# Reading Mutations in a Minibinder Against a Rieske Domain Protein

The target is a bacterial Rieske domain-containing protein: MGIKSSKRNFFQRILGLPVTSEPKDSNCWSYSGGKLVLDLNKAPELKKPGGAIRLEGKDLPERILVFFGEDKKYHVFRNRCSHVGHRRLDPVPGTNTVQCCSVSKSTYDFSGNKIYGPAPHPVIKYDVTVDGDKLSAKIS

The starting binder has 68 residues: GNIRRRLERMLRMVRRYIRALRRERRDSRNEPNAGSPEMQAYIRELTMMIRGFQMMKMIIQMMLRMLQ

Co-folded model of the target and the binder:
Amino acid sequence: MGIKSSKRNFFQRILGLPVTSEPKDSNCWSYSGGKLVLDLNKAPELKKPGGAIRLEGKDLPERILVFFGEDKKYHVFRNRCSHVGHRRLDPVPGTNTVQCCSVSKSTYDFSGNKIYGPAPHPVIKYDVTVDGDKLSAKIS
Amino acid sequence: GNIRRRLERMLRMVRRYIRALRRERRDSRNEPNAGSPEMQAYIRELTMMIRGFQMMKMIIQMMLRMLQ
Repeated sequence: MGIKSSKRNFFQRILGLPVTSEPKDSNCWSYSGGKLVLDLNKAPELKKPGGAIRLEGKDLPERILVFFGEDKKYHVFRNRCSHVGHRRLDPVPGTNTVQCCSVSKSTYDFSGNKIYGPAPHPVIKYDVTVDGDKLSAKIS
Repeated sequence: GNIRRRLERMLRMVRRYIRALRRERRDSRNEPNAGSPEMQAYIRELTMMIRGFQMMKMIIQMMLRMLQ
């Protein structure tokens, strides 16, 4: 009954490498005025539960994880585990959790609260608005 | 193929793993919650992994000496 893990080999966890990739179409998202906007038609990675992309650059103040959960909702997290080293997070397919990509496997529910592992604090989650094919979130 | 070259590659990766695990353990020991049961269990797990890779490193080094 251990914690369910993302599909990731042991050696990749030692090196702290996430499963989640940046989007193939970098034009699927933009950031300005503290607001992230994403065109879901340009992000097919998010069509299936467990699908995810990580967003970095374009003057974003934080690394961002965007995923479509098993709960059939879109989630936007600050892509930063609270354990020292602050590795990236991956959603765990078949569960309602996100998990640090390190050997620690610090695991959080979709509210960002820690449910397993040594991480000391919750992770930051941003409120998501979906209007048709447009996803937005205020990052500040 | 070249057994020596494969062993040298394995040795480089094992050294990289040991460095990454030692860094993680040092950082975990310096966390404000380092005394928590969860963190102490994690630090023990890291220690066992480091010992395992150190043993693997010694075996690879001995095999390389035997190929001289």

All structures and outcomes here are computational predictions, untested by experiment.

The site has two parts. Target F10, F11, I14 and L15 form a hydrophobic helical patch, covered by binder R16, Y17, A20 and L21 from helix 1 and M49 and F53 from helix 2. Target loops supply H83, V84, V103, S104, K114, G117, P118 and P120, which face the binder's connecting loop and the adjoining helix ends.

Each design mutates the incumbent, meaning the best binder so far.

## 1. R16V and E24I

Judged against the starting binder, the R16V, E24I design has a looser predicted hold on the target. Both mutations lie in helix 1. Valine only grazes target L15, where arginine's long chain rested, and isoleucine cannot reproduce glutamate's hydrogen bond to target H83. Either loss could matter: a more hydrophobic side chain does not necessarily pack better.

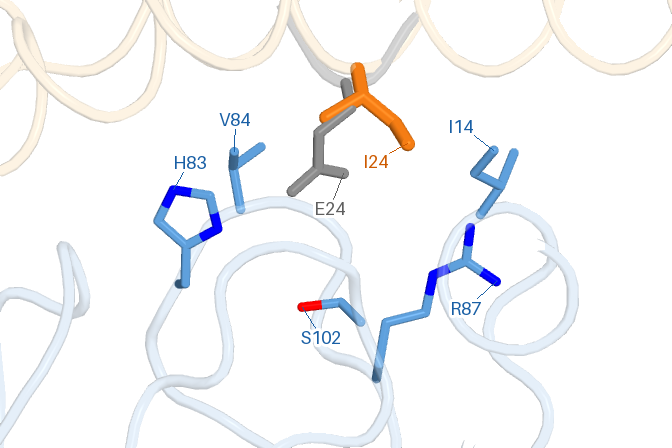
E24I is shown with the old side chain gray, the new one orange, and target I14, H83, V84, R87 and S102 blue. The close-ups each come from a single predicted structure, whose polar contacts are dashed; the text counts only contacts that most of the models share.

## 2. L21V, E31I, E38D and Y42D

For L21V, E31I, E38D and Y42D together, the computed verdict is destabilizing for binding. The design cannot be placed reliably, so only the old contacts offer clues. Binder Y42, in helix 2, lies against target V103, S104 and P118, and a small charged aspartate plausibly suits that surface poorly.

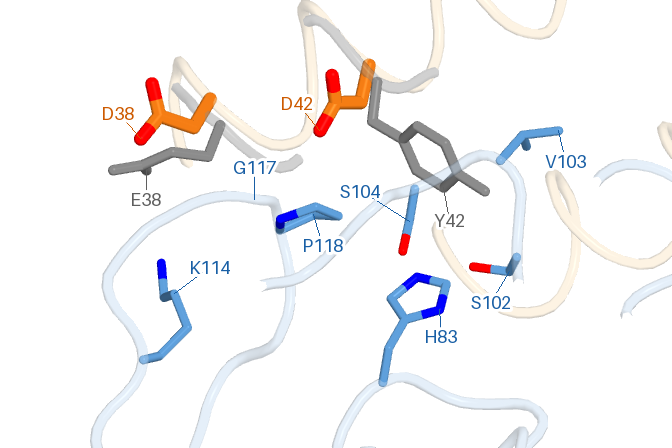
Y42D and E38D are overlaid on the earlier pose, near target V103, S104, K114 and P118.

## 3. R16K and Y42W

Once R16K and Y42W are introduced, the modelled interaction weakens greatly, and no dependable binding arrangement emerges. Lysine keeps the positive charge beside target L15, whereas tryptophan may be too bulky for the space by target V103 and P118. Neither is tested alone.

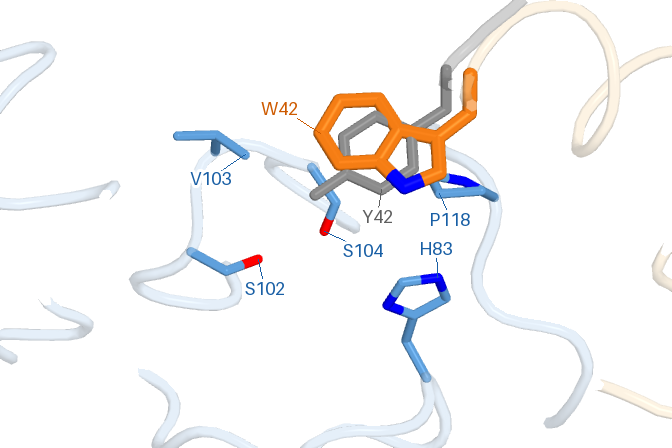
Y42W appears among target H83, V103, S104 and P118.

## 4. E24T, L46Y, M49D and F53M

For the E24T, L46Y, M49D, F53M design, predicted affinity falls sharply, and its placement is uncertain. In the incumbent, M49 and F53 both cover target F10, so aspartate may bring an unpaired charge to a hydrophobic surface. Threonine also replaces the binder glutamate that bonds to target H83.

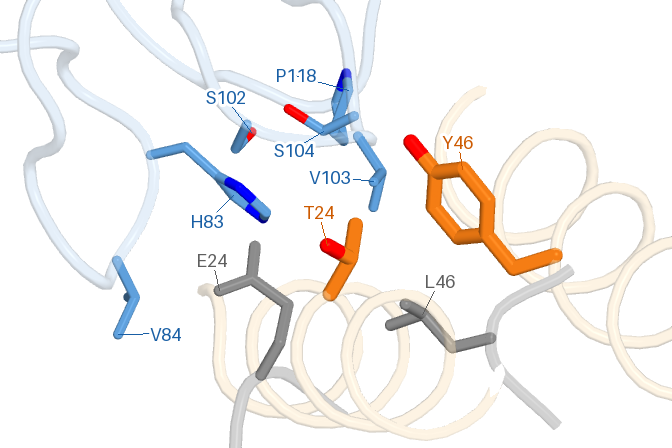
E24T and L46Y are drawn with target H83, V84, V103 and P118.

## 5. D27L

With D27L, the predicted hold is about as firm as the incumbent's. Aspartate and leucine both rest against target V84 from late in helix 1, suggesting that this contact needs no charge and gains little from added hydrophobicity. The mutation is not kept.

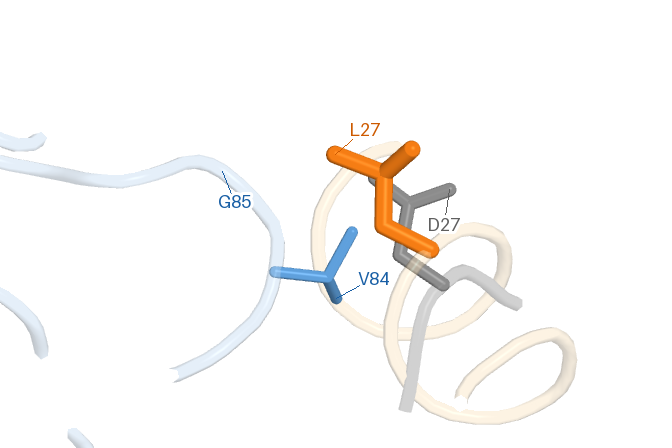
D27L sits beside target V84 and G85.

## 6. E24Y and Y42V

The pairing of E24Y and Y42V is predicted to destabilize binding. The new tyrosine spreads over the target loops, hydrogen bonding to H83, S102 and S104. Valine, however, gives up the old Y42 contact with target V103 and its bond to the target S104 backbone, while binder S28 and E31 also lose hydrogen bonds. One well-connected residue does not guarantee a better interface.

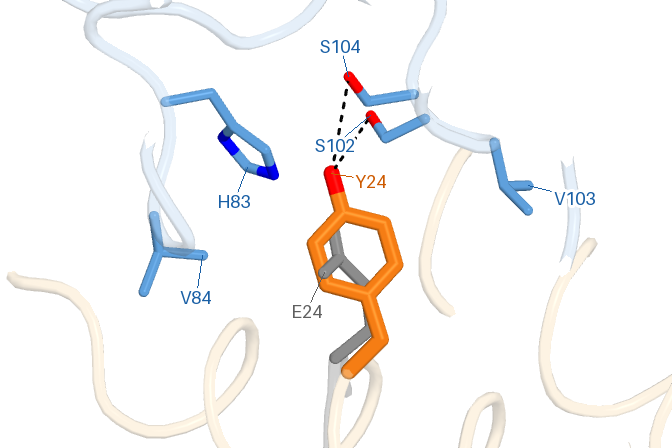
E24Y is shown with target H83, V84, S102, V103 and S104.

## 7. E24K, N33F, E38L and M39E

Once E24K, N33F, E38L and M39E are in place, the computed interaction becomes much weaker, with no trustworthy pose. Phenylalanine lacks the polar side chain of binder loop residue N33, which bonds to the target P118 backbone. Glutamate adds charge where binder M39 meets target H83 and P118, and lysine reverses a charge facing H83. Any of these could contribute.

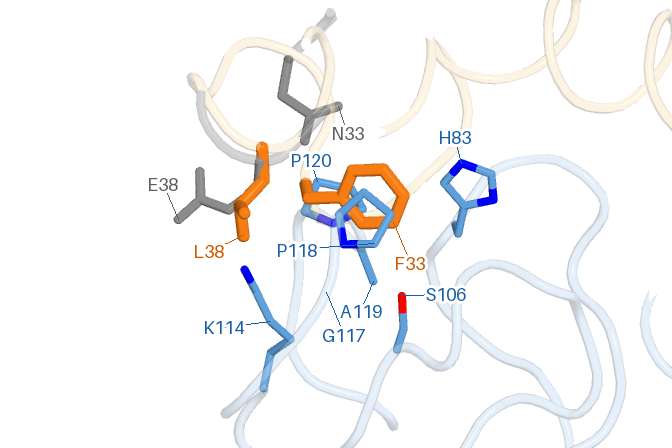
E38L and N33F are superimposed on the earlier pose, by target K114, G117, P118 and P120.

## 8. Y42H

For Y42H, predicted affinity relative to the incumbent rises. Histidine preserves the packing against target V103, S104 and P118, and binder E38 settles against target G117. Yet the hydrogen bond to the target S104 backbone disappears, as do those from binder S28 and E31, so the contacts do not fully explain the gain. A compact polar ring may simply fit better. Y42H is carried forward.

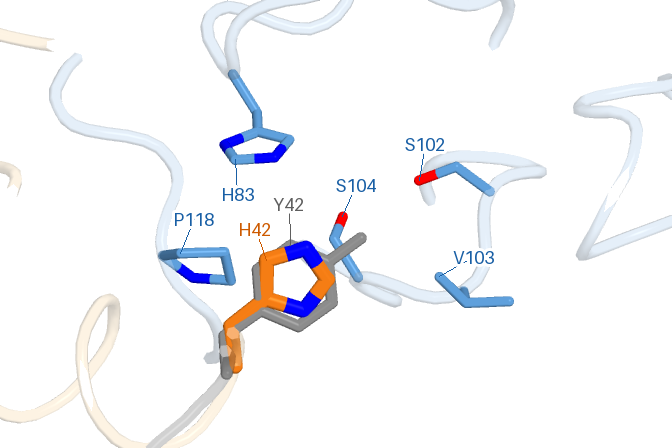
Y42H is surrounded by target H83, S102, V103, S104 and P118.

## 9. E24D and E38D

Against the new incumbent, E24D and E38D give a firmer predicted hold. Each keeps its negative charge while losing one methylene group. Binder D24 still hydrogen bonds to target H83, and D38, early in helix 2, gains a salt bridge to target K114. That bridge is a plausible cause, and shorter side chains also have less flexibility to lose on binding, but the two effects cannot be separated. Both mutations are kept.

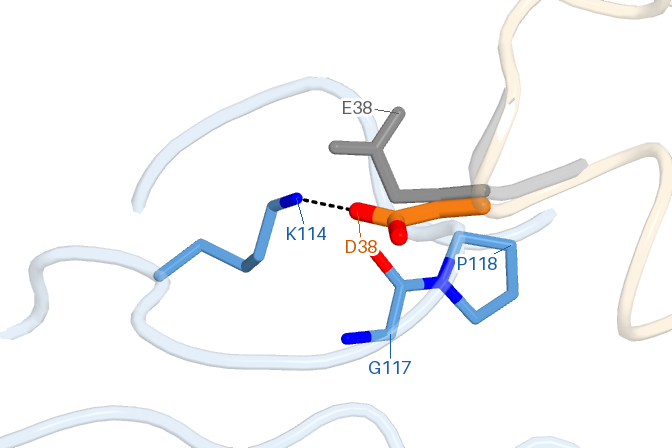
E38D appears with target K114, G117 and P118.

## 10. I3L, M10Q, F53L and I60L

The computed verdict on I3L, M10Q, F53L and I60L is stabilizing for binding. Binder positions 3, 10 and 60 make no lasting target contact before or after. L53 merely brushes target F11 and I14, where phenylalanine covered both and F10. Elsewhere, binder L21 and N33 gain packing against target V103 and P120 respectively, while binder A20, L46 and M49 lose some.

The helices may be settling differently, but the contacts give no clear explanation. All four mutations enter the incumbent.

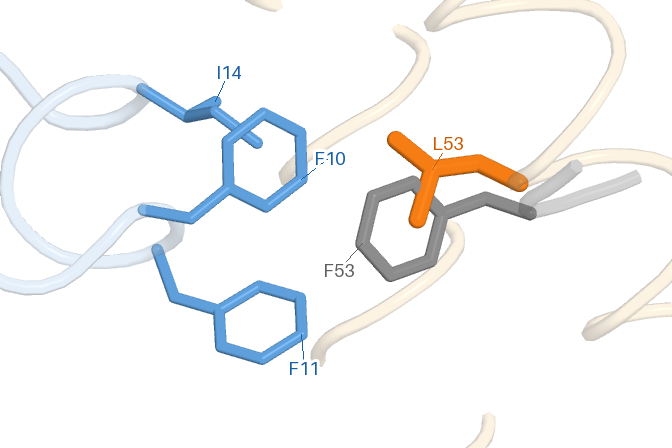
F53L is drawn next to target F10, F11 and I14.

## 11. Y17N, N33Q, H42R and L53M

Once Y17N, N33Q, H42R and L53M are introduced, the predicted interaction weakens severely, leaving the pose unresolved. In this incumbent, H42 also hydrogen bonds to target H83, a geometry that long, charged arginine may not match. Asparagine meanwhile removes the binder ring covering target F11, I14 and L15.

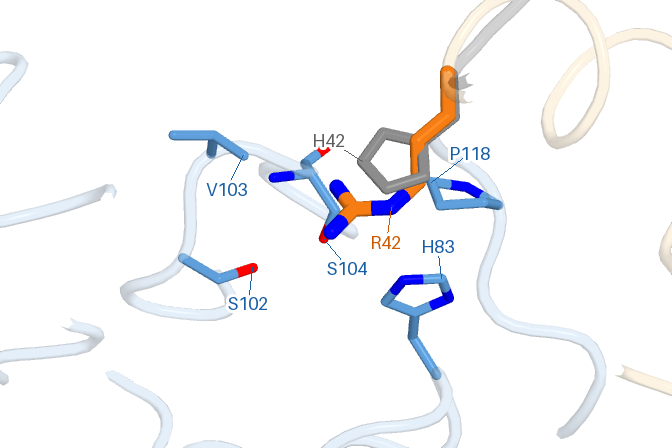
H42R is laid onto the earlier pose, amid target H83, V103, S104 and P118.

## 12. M49R

For M49R, expected affinity falls far below the incumbent's. Methionine in helix 2 touches target F10 and V103. Arginine reaches the backbone of target R13 and I14 with hydrogen bonds but leaves F10, and binder L21 loses target V103. The new bonds probably cannot repay the cost of drawing a charge out of water into hydrophobic surroundings.

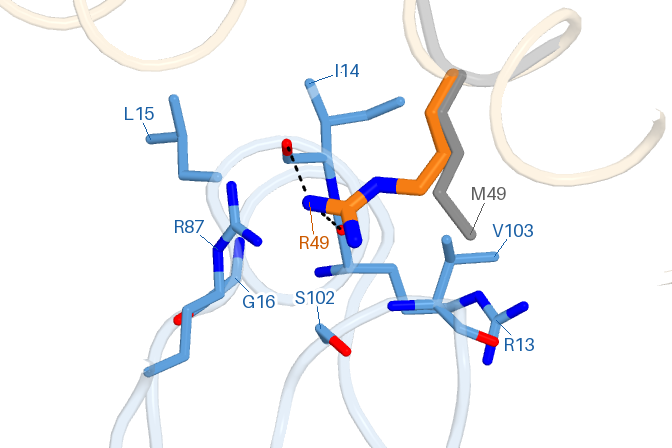
M49R is shown with the old binder laid onto the new pose, near target R13, I14 and V103.

## 13. H42S

H42S leaves the binder with a much looser modelled hold. Serine retains contact with target P118 but loses target V103, S104 and the hydrogen bond to H83. Binder D24 also lets go of H83 and pairs with target R87. The histidine ring therefore seems both to fill space and to support a neighbouring interaction.

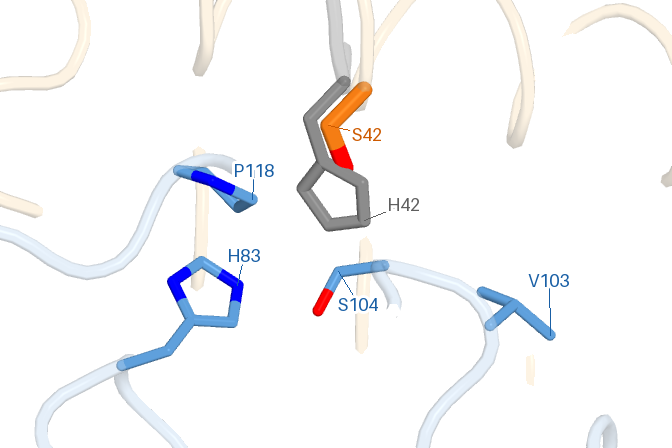
H42S appears beside target H83, V103, S104 and P118.

## 14. S28N, E31Q, D38A and H42Q

Together, S28N, E31Q, D38A and H42Q are predicted to be strongly destabilizing for binding. Alanine forfeits the salt bridge to target K114, and Q42 keeps only target S104 among histidine's partners. Binder N28 gains a hydrogen bond to target H83, but D24 again switches to target R87. Polarity alone appears to be a poor substitute for the ring.

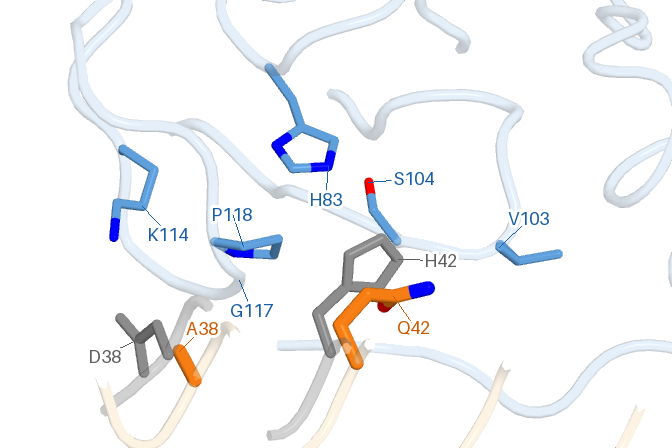
H42Q and D38A are displayed with target H83, S104, K114 and P118.

## 15. Y17T, L21I, D38Q and L53F

After Y17T, L21I, D38Q and L53F, the computed interaction weakens greatly, and the binder has no reliable placement. Threonine probably cannot span the target's hydrophobic patch as tyrosine does, and neutral glutamine cannot form a salt bridge with target K114. Restoring binder F53 does not rescue the combination.

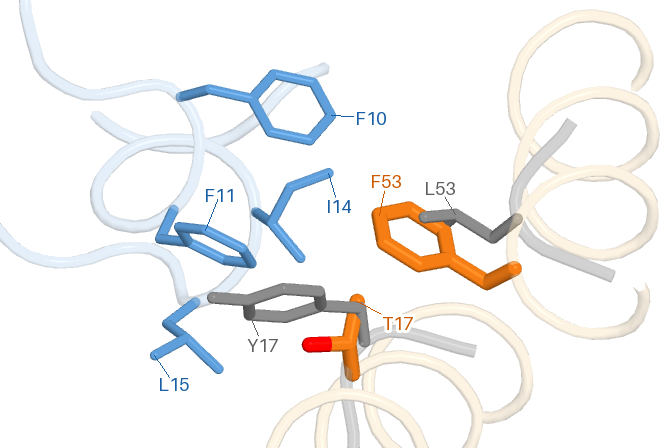
Y17T and L53F are shown by target F10, F11, I14 and L15.

## 16. M39A

For M39A, predicted affinity drops steeply. Methionine reaches from helix 2 to target H83 and P118, whereas alanine only skims P118. Binder D24 and H42 both lose their hydrogen bonds to H83, and binder N33 slips off target P120. This single mutation suggests that methionine's bulk holds the surrounding contacts in register.

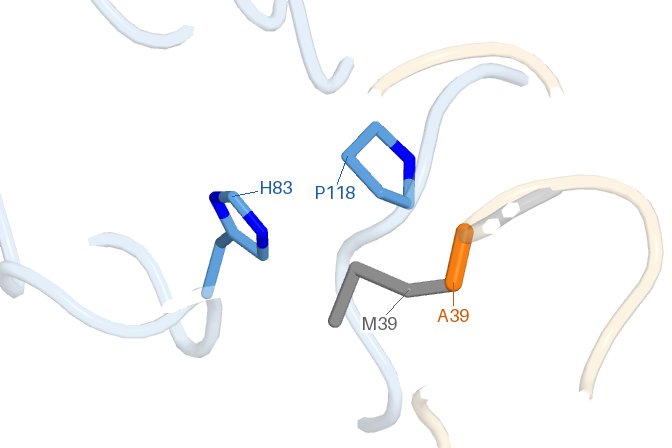
M39A is drawn with target H83 and P118.

## 17. M39R

Judged against the incumbent, M39R has a far looser predicted hold. No credible pose is available to inspect. Since both short alanine and long, charged arginine fare badly, the space beside target H83 and P118 seems to require nonpolar character as well as reach.

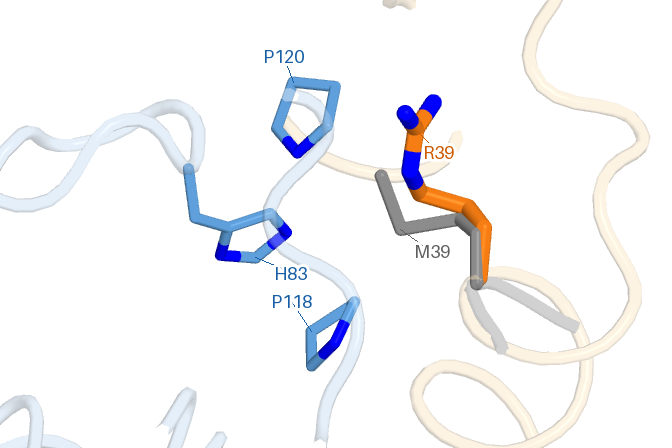
M39R appears near target H83, P118 and P120.

## 18. R16M, D24T, E31D and D38E

The verdict on R16M, D24T, E31D and D38E is a large predicted destabilization of binding. Binder M16 and D31 maintain contact with target L15 and V84 respectively. However, T24 loses the hydrogen bond to target H83, E38 loses the bridge to target K114, and binder N33 releases the target P118 backbone. As in design 9, length appears to matter at position 38 even when charge is unchanged.

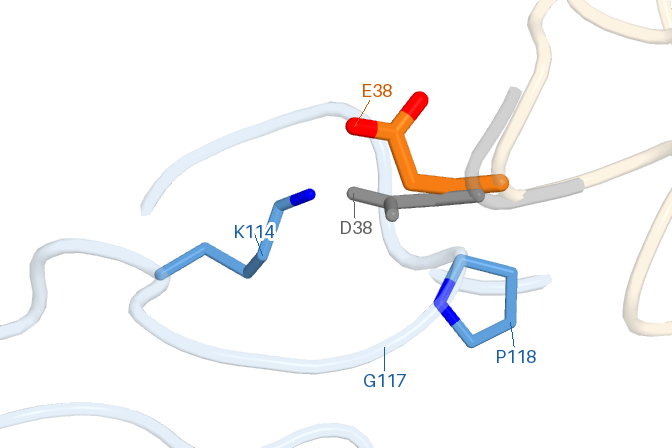
D38E is shown alongside target K114, G117 and P118.

## 19. R16V, Y17Q, N33F and L46R

Once R16V, Y17Q, N33F and L46R are introduced, the modelled interaction weakens drastically, and its geometry is uncertain. Possible causes include poorer coverage of target F11, I14 and L15, loss of the asparagine that bonds to target P118, and a new charge near target V103.

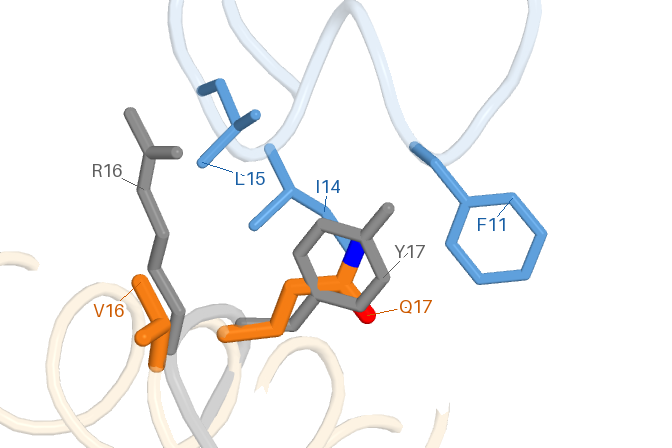
Y17Q and R16V are overlaid on the earlier pose, with target F11, I14 and L15.

## The resulting binder

The best overall is design 10: GNLRRRLERQLRMVRRYIRALRRDRRDSRNEPNAGSPDMQAHIRELTMMIRGLQMMKMILQMMLRMLQ

It carries I3L, M10Q, E24D, E38D, Y42H, F53L and I60L. Its interface is confidently modelled, and it is predicted to bind far better than the starting binder.

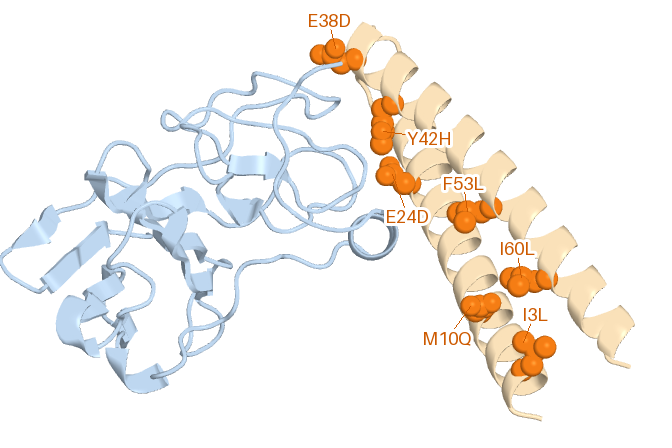
The whole complex shows the target in pale blue, the binder in pale orange, and side chains that differ from the start as orange spheres.

## What this target wants

At the target loops, the predictions favor a compact histidine at binder position 42 and a long, nonpolar methionine at 39, both meeting target H83 and P118. Single mutations support each choice. They also favor short acids, with D24 bonding to target H83 and D38 pairing with target K114, although these are only tested in combinations. Binder N33 adds a hydrogen bond to the target P118 backbone, while position 27 accepts aspartate or leucine.

Toward the helical patch, the favored binder keeps uncharged M49 against target F10 and V103. It also retains aromatic Y17, aliphatic L21 and the long chain of R16, though their individual contributions are not isolated. A ring at position 53 appears dispensable.

The predictions argue against charge at binder positions 39 and 49, against trimming 39 to alanine or 42 to serine, and, less directly, against bulky or charged replacements at 42 and loss of the ring at 17. Above all, they favor hydrogen bonds and salt bridges that leave the central packing intact.